The target is a DUF1190 domain-containing protein from Alphaproteobacteria: MRKRAAISVFLVLLSGSAGAQSLRDLRARDAEERALSREAAYTSKICGRAIDASIDWRSAEQWPEKESLAEACDGALGAVETVCRAGRTNIVSSFVCAGDGAGPSLSGTTLRYGASPGRNGYAATLATIGGRD

The starting antibody Fv, with heavy (HC) and light (LC) chains each numbered sequentially: VH: QVQLVQSGAEVKKPGASVKVSCKASGYISAVDFINWMRQAPGQGLEWMGWIYLADGETKYADKFQGRVTFTLDTSISTAYMELSRLRSDDTAVYYCARSESHRDPLDYWGQGTLVTVSS VL: DVVMTQSPLSLPVTLGQPASISCRSSQSLLSSKGDTLLHWYLQKPGQSPQLLIYKVSERFSGVPDRFSGSGSGTDFTLKISRVEAEDVGVYYCMQSLKGPPTFGQGTKLEIK

This is the structural model for those sequences.
């Protein structure tokens, strides 16, 4: 009876601190992914076709703790919206939000935006995808 | 066009809860937002939060966090706002309004629901 | 929170004359998507607010062209070229760039 109680207490202690920190990290990333998904759903509506969006978390290991990576990618999606409103809806079908400061790049129909903290990606992304077709 | 129709006026005592409904019709998209505002008598407008129609995710203004809950019944295209632990300074007209994103304007508004909190 | 400051708070106008309402934000309303997220609403007596102007200068559907908006950065203006009796009510500016969205105090337009 006491050995089962000791095992239960020990298992709770082992999972307490480490599990809570890991779950908080997963919740933070999940919140960022949901935010990007909402933004991309709006962009998809403007474009009249699906744009799949994802976060390149490996590129974001140095990203500042109190800054939203998903929000830093909003300007790049705004440039996609601009070209779609002009009738050019075939330029982008997939979007990758990254945290490495590399700026925009287009490979096929995959737009990758390497965000920098505090930098707006709209103008650079519009220059990258504007005038293409 | 979008039309938002709200439930009727309510009179409540301090400490009670109120649940206001907002039924949507017309061109409302699953990726739209329903926002809630209130306006105390003779005062300006105050944003309370939003609910995202695609998945029911909510954002609440800090002032209302812990007292307000937004919900959806998608089967009848209706959003709800429930405010608990009512006080006399919660007396206001409550509005629902649509936006196409959380940063877009509030383009279509419900007619408003007067909630009076008095002893 | 972004503070929105309107002036004047009370605006008596003679029928047929122009009217101008100012709105100032405590920070820039330029979004990362290239839009400036400042909007104008009219609340007629006994009614809910209705959208007039969005993104500084875009007239919402059904809004007469005597309404116009202008401005940039933190300073914005709503103009009515010739006030009509149906324009009576309270005008609000609103920003939607930063959560929470915030409204100006309102400008009550009356016919004198």
């Amino acid at each position: 009876m006491r050995k089962r109680a000791a095992i239960s207490v020990f298992l709770v202690l082992l999972s307490g601190s480490a599990g809570a920190q890991s779950l908080r990290d997963l919740r933070a990333r999940d919140a960022e992914e949901r935010a990007l998904s909402r933004e991309a759903a709006y962009t998809s509506k403007i474009c009249g076709r699906a744009i799949d969006a994802s976060i390149d978390w490996r590129s974001a290991e140095q990203w500042p703790e109190k800054e939203s990576l998903a929000e830093a990618c909003d300007g790049a999606l705004g440039a996609v919206e601009t070209v779609c409103r002009a009738g050019r809806t075939n330029i982008v079908s997939s979007f990758v939000c990254a945290g490495d400061g590399a700026g925009p790049s287009l490979s096929g129909t995959t737009l990758r935006y390497g965000a920098s903290p505090g930098r707006n990606g709209y103008a650079a992304t519009l220059a990258t995808i504007g005038g293409r077709d | 066009q979008v039309q938002l129709v709200q439930s009727g006026a309510e009179v409540k005592k301090p400490g009670a809860s109120v649940k206001v409904s907002c039924k949507a019709s017309g061109y409302i998209s699953a990726v739209d937002f329903i926002n809630w505002m209130r306006q105390a008598p003779g005062q300006g407008l105050e944003w309370m939060g939003w609910i995202y129609l695609a998945d029911g995710e909510t954002k609440y203004a800090d002032k209302f966090q812990g007292r307000v809950t937004f919900t959806l019944d998608t089967s009848i295209s209706t959003a709800y706002m429930e405010l608990s632990r009512l006080r006399s300074d919660d007396t206001a007209v409550y509005y629902c309004a649509r936006s196409e994103s959380h940063r877009d304007p509030l383009d279509y508004w419900g007619q408003g629901t007067l909630v009076t909190v008095s002893s | 929170d972004v503070v929105m400051t309107q002036s004047p708070l009370s605006l008596p106008v003679t029928l047929g004359q122009p009217a101008s309402i100012s709105c100032r934000s405590s920070q820039s309303l330029l979004s990362s998507k290239g839009d400036t997220l400042l909007h104008w609403y009219l609340q007629k007596p006994g009614q809910s607010p209705q959208l007039l102007i969005y993104k500084v200068s875009e007239r919402f559907s059904g809004v007469p062209d005597r309404f116009s908006g202008s401005g940039s950065g933190t300073d914005f203006t709503l103009k009515i070229s010739r006030v009509e009796a149906e324009d009576v009510g309270v005008y609000y500016c609103m920003q939607s760039l930063k959560g929470p969205p915030t409204f100006g105090q309102g400008t009550k337009l009356e016919i004198k």

All structures and binding outcomes here are computed predictions, not laboratory measurements.

## Variant 1

Is leucine in place of HC Glu100 an improvement or a regression over the starting design?

A large predicted regression. Glutamate forms a salt bridge with target Lys45, whereas leucine only grazes that lysine and target Tyr42. The charge pairing probably matters, and Glu100 stays.

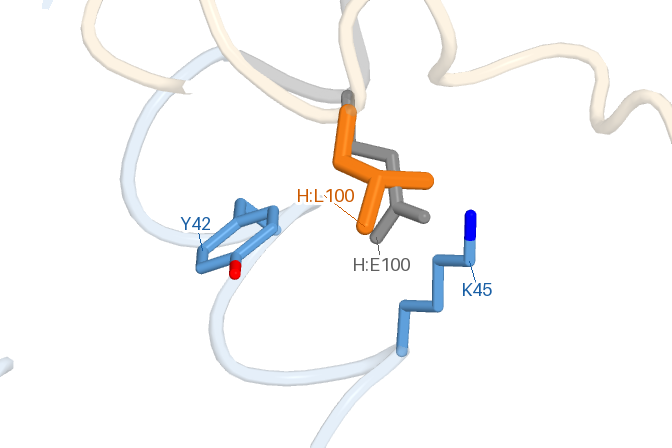
Leucine (orange) in place of HC Glu100 (gray), with target Tyr42 and Lys45 (blue). Here and below, any dashes link polar atoms that lie close in one sampled model; the text goes by what most predictions agree on, which may be fewer bonds.

## Variant 2

Gain, loss or no change from isoleucine in place of LC Gly99 and leucine in place of LC Pro101?

A predicted gain, making this the running best. Neither CDR-L3 position holds a lasting target contact before or after, so contacts do not explain the result.

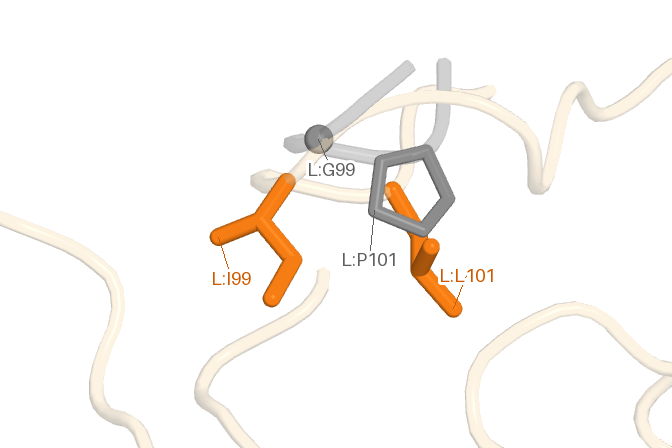
Isoleucine and leucine in place of LC Gly99 and Pro101, with no target residue nearby.

## Variant 3

Does phenylalanine in place of LC Lys33 improve or worsen binding?

It worsens predicted binding. This CDR-L1 lysine pairs with target Glu39 and Glu81 while resting against target Asp74 and Gly78. Phenylalanine keeps the latter contacts but cannot form salt bridges, which likely explains the loss.

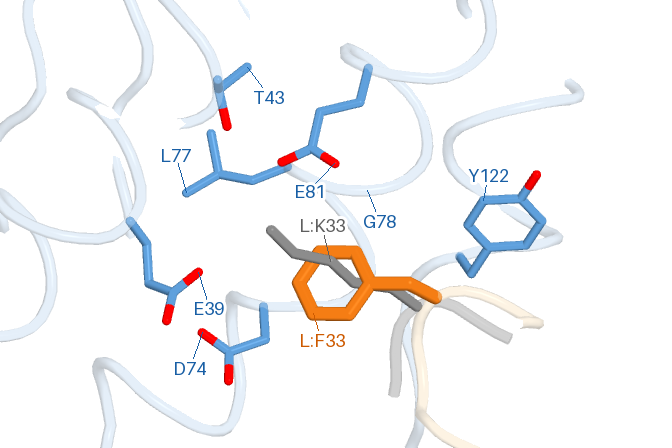
Phenylalanine in place of LC Lys33, with target Glu39, Asp74, Gly78 and Glu81.

## Variant 4

How do glutamate in place of HC Tyr52 and aspartate in place of HC Glu57 affect recognition of the target?

Predicted recognition suffers greatly. In CDR-H2, Tyr52 lies against target Arg38, and Glu57 pairs with target Arg34 and Arg38. The variant cannot be placed reliably, so its contacts are unknown. Losing the ring or shortening the acid could be responsible.

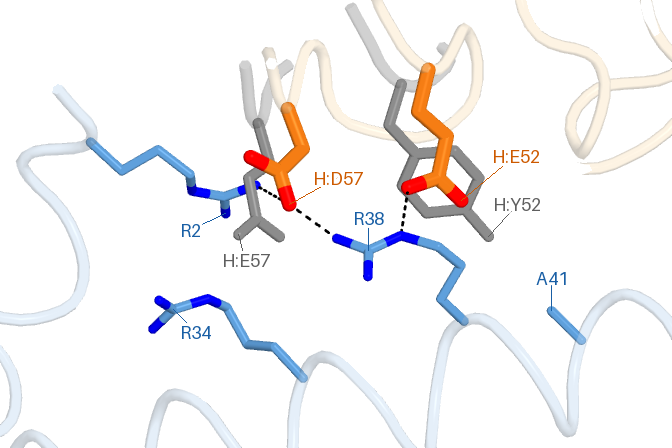
Glutamate and aspartate in place of HC Tyr52 and Glu57, with target Arg34 and Arg38.

## Variant 5

With tyrosine in place of HC Arg103 and leucine in place of LC Ser32, does the binder become less sticky?

Yes, it is predicted to be less sticky. Arginine's salt bridges to target Glu39 and Asp74 give way to a hydrogen bond with Asp74, and HC Asp104 loses its hydrogen bond to target Tyr42. Leucine adds contact with target Ala72, Asp74 and Asn120, and LC Lys98 pairs with target Glu71, apparently without compensating.

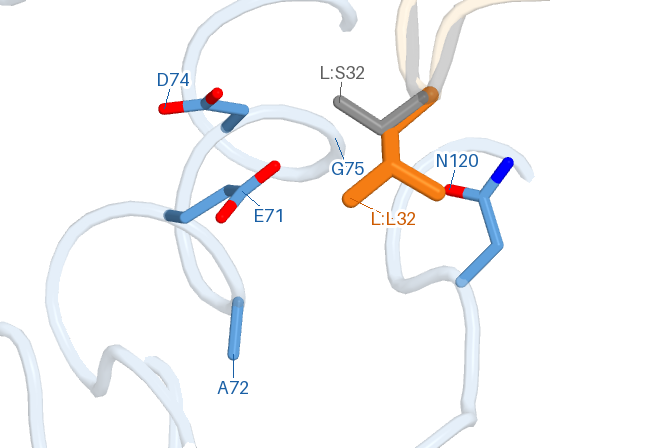
Leucine in place of LC Ser32, with target Ala72, Asp74 and Asn120.

## Variant 6

Are valine in place of LC Leu29, lysine in place of LC Ser32 and phenylalanine in place of LC Lys33 an improvement or a regression?

A large predicted regression. Position 29 makes no lasting target contact either way. Lys32 adds a hydrogen bond to the backbone of target Glu71, but Phe33 again forfeits the salt bridges to target Glu39 and Glu81. A neighbouring positive charge seems to be no substitute.

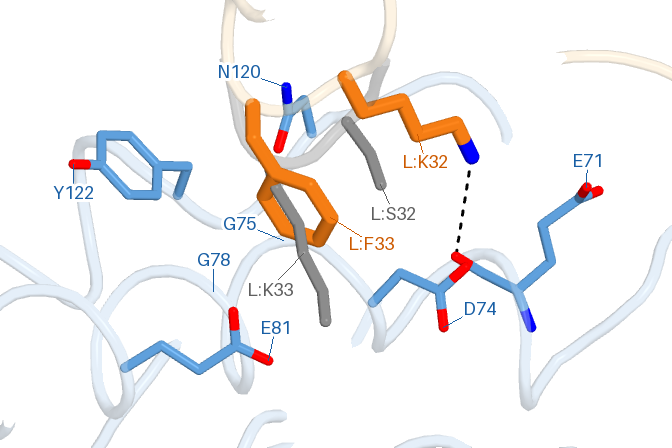
Lysine and phenylalanine in place of LC Ser32 and Lys33, with target Glu71, Asp74, Glu81 and Asn120.

## Variant 7

Gain, loss or no change from isoleucine in place of HC Ala54, arginine in place of HC His102 and glutamine in place of LC Gly34?

A predicted gain, and all three join the running best. Histidine only brushes target Glu39, whereas the longer, positively charged arginine forms salt bridges from CDR-H3 to target Glu39 and Asp74. Gln34 settles against target Tyr122, while Ile54 makes no persistent contact. The new charge pairing plausibly helps, though no replacement is tested alone.

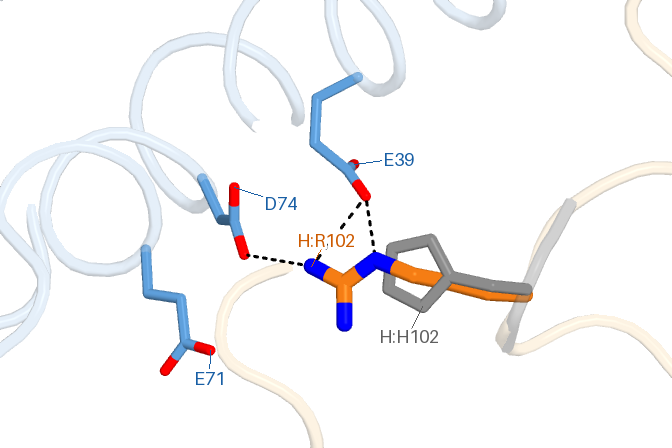
Arginine in place of HC His102, with target Glu39, Glu71 and Asp74.

## Variant 8

What happens to recognition with tyrosine in place of HC Arg103, valine in place of LC Ser32 and tyrosine in place of LC Gln34?

Modelled recognition suffers greatly. Position 103 trades its salt bridge with target Asp74 for a hydrogen bond, and HC Arg102 loses its pairing with target Glu39. Val32 adds contact with target Asp74, Gly75 and Asn120, and Tyr34 still meets target Tyr122. Weaker charge pairing is a likely cause.

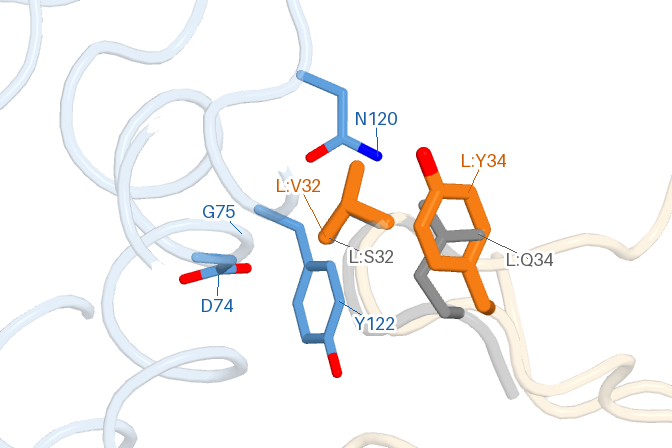
Valine and tyrosine in place of LC Ser32 and Gln34, with target Asp74, Gly75, Asn120 and Tyr122.

## Variant 9

Does tyrosine in place of HC Trp50 improve or worsen binding?

It worsens computed binding. Tryptophan only skims target Arg38, and tyrosine makes no lasting contact. HC Arg103 gains a salt bridge to target Glu39, but HC Glu57 loses its link to target Arg34, suggesting that the larger ring helps position CDR-H2.

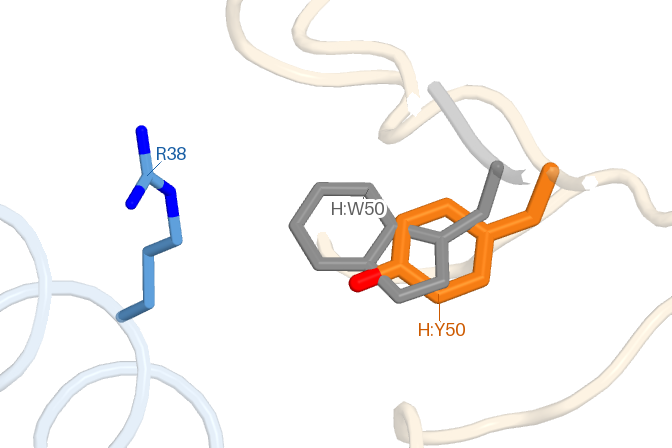
Tyrosine in place of HC Trp50, with target Arg38.

## Variant 10

With aspartate in place of HC Phe33 and arginine in place of LC Lys33, does the binder become less sticky?

Yes, predicted stickiness falls. HC Asp33 forms a salt bridge with target Arg38, where the ring previously rests. LC Arg33 keeps the pairings with target Glu39 and Glu81 and adds target Asp74. These contacts look favourable and leave the decline unexplained.

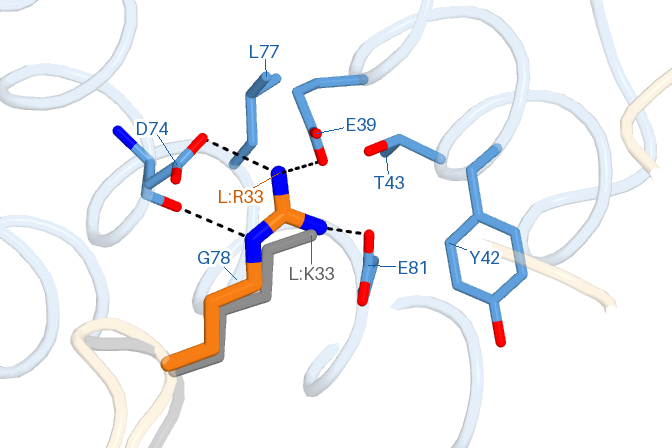
Arginine in place of LC Lys33, with target Glu39, Asp74, Gly78 and Glu81.

## Variant 11

Are leucine in place of HC Tyr52, arginine in place of HC Ser101 and lysine in place of HC Arg103 an improvement or a regression?

A large predicted regression. Leu52 still touches target Arg38, though HC Phe33 no longer does. Arg101 pairs with target Glu39 and Glu81 but sits near the like charge of target Arg85. Lys103 and HC Arg102 both lose hold of target Asp74, so CDR-H3 may be unsettled despite its added charge.

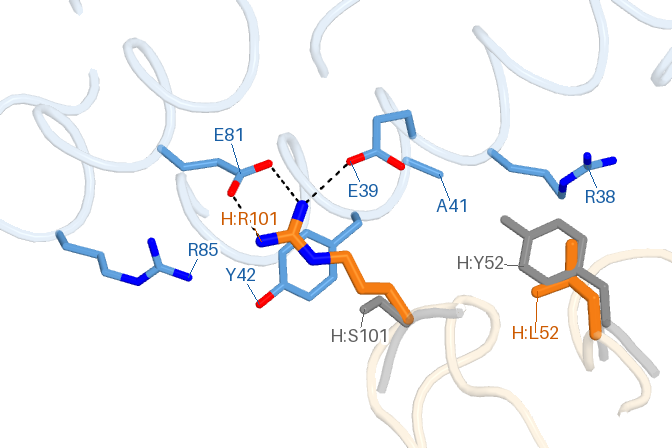
Leucine and arginine in place of HC Tyr52 and Ser101, with target Arg38, Glu39, Glu81 and Arg85.

## Variant 12

Gain, loss or no change from asparagine in place of HC Tyr52, phenylalanine in place of HC Arg102 and glutamate in place of LC Ser31?

A large predicted loss. The replacements remove the ring beside target Arg38, the charge facing target Glu39 and Asp74, and a serine grazing target Asn120. The modelled complex is too uncertain to show what takes their place.

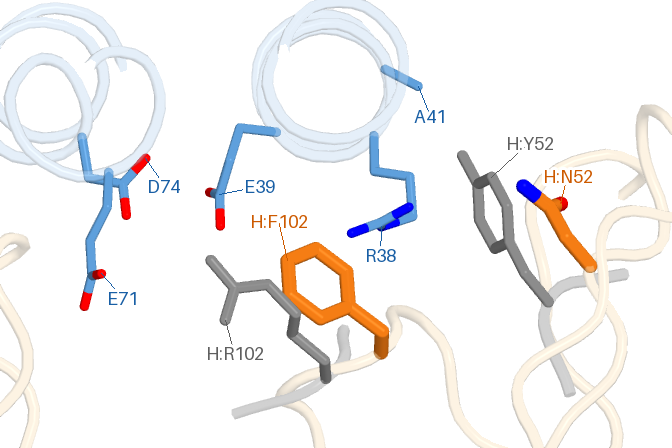
Asparagine and phenylalanine in place of HC Tyr52 and Arg102, with target Arg38, Glu39 and Asp74.

## Variant 13

Do lysine in place of HC Tyr52, threonine in place of LC Ser32 and asparagine in place of LC Lys33 improve or worsen binding?

They sharply worsen predicted binding, and no trustworthy arrangement emerges. HC Lys52 might repel target Arg38, and neutral LC Asn33 cannot form salt bridges with target Glu39 and Glu81, but the cause remains uncertain.

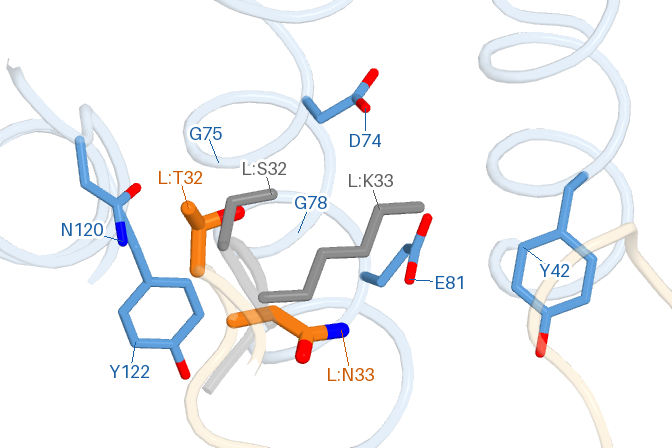
Threonine and asparagine in place of LC Ser32 and Lys33, overlaid on the earlier design's pose, with target Asp74, Glu81 and Asn120.

## Variant 14

How does valine in place of HC Phe33 affect recognition?

Predicted recognition improves, making this the running best. Valine gives up the ring's contact with target Arg38, but HC Ile54 now meets that arginine, HC Ser29 reaches target Lys45, and HC Val31 touches target Tyr42. A smaller CDR-H1 side chain may let its neighbours settle closer.

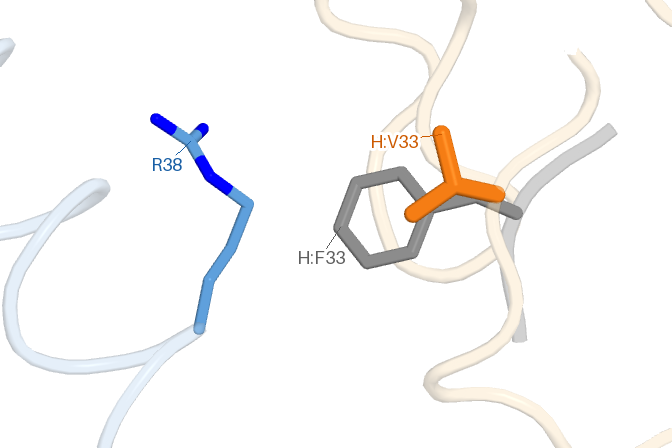
Valine in place of HC Phe33, with target Arg38.

## Variant 15

With tyrosine in place of HC Arg102, does the binder become less sticky?

Yes, it is predicted to be far less sticky. Arginine forms salt bridges with target Glu39 and Asp74, which tyrosine merely brushes. This lone replacement suggests that the acidic patch needs arginine's charge and reach.

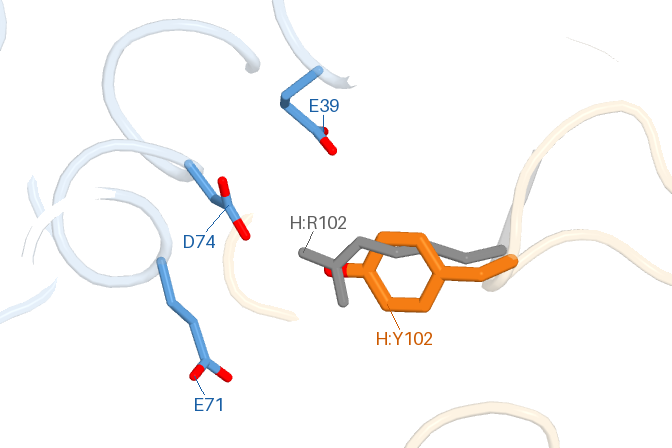
Tyrosine in place of HC Arg102, with target Glu39, Glu71 and Asp74.

## Variant 16

Are tyrosine in place of HC Arg102 and phenylalanine in place of LC Ser32 an improvement or a regression?

A large predicted regression. Phe32 keeps the backbone hydrogen bond to target Asn120 and lies against target Glu71, Asp74 and Asn120. That added surface apparently cannot offset losing Arg102's salt bridges.

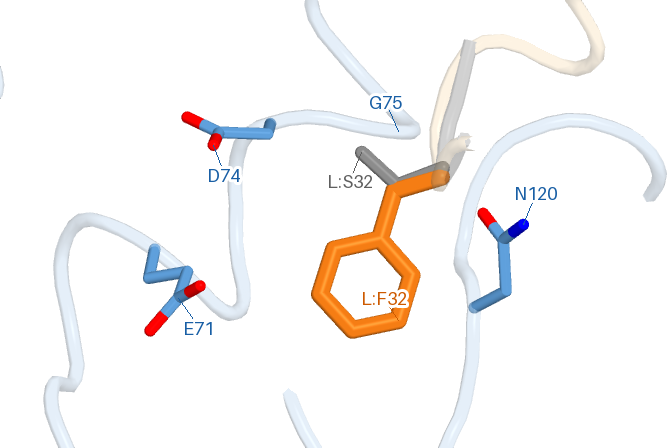
Phenylalanine in place of LC Ser32, with target Glu71, Asp74, Gly75 and Asn120.

## What this target wants

The best design overall is variant 14, predicted to bind far better than the start, with a confidently modelled interface: VH: QVQLVQSGAEVKKPGASVKVSCKASGYISAVDVINWMRQAPGQGLEWMGWIYLIDGETKYADKFQGRVTFTLDTSISTAYMELSRLRSDDTAVYYCARSESRRDPLDYWGQGTLVTVSS VL: DVVMTQSPLSLPVTLGQPASISCRSSQSLLSSKQDTLLHWYLQKPGQSPQLLIYKVSERFSGVPDRFSGSGSGTDFTLKISRVEAEDVGVYYCMQSLKIPLTFGQGTKLEIK

It carries forward HC Val33, Ile54 and Arg102, and LC Gln34, Ile99 and Leu101.

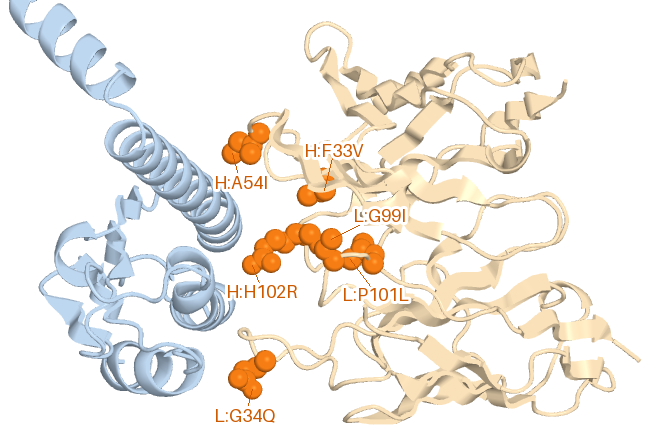
The final complex, with the target pale blue, the binder pale orange and the replaced side chains as orange spheres.

The predictions favour well-placed positive side chains against the target's acidic patch: HC Arg102 and Arg103 for target Glu39 and Asp74, and LC Lys33 for target Glu39 and Glu81. Around target Arg34 and Arg38, they favour acidic HC Asp55 and Glu57, with HC Tyr52 and Ile54 lying against Arg38. Small HC Ser29, Val31 and Ser101 meet the target helix bearing Tyr42 and Lys45, while LC Ser32 and Gln34 meet target Asn120 and Tyr122.

They also favour valine over phenylalanine at HC 33, and keeping HC Trp50 and Glu100. They argue against trading the charged anchors for aromatic or hydrophobic residues, and against assuming that extra salt bridges always help. Replacing HC Tyr52 or LC Ser32 also looks risky, although both change only alongside other positions.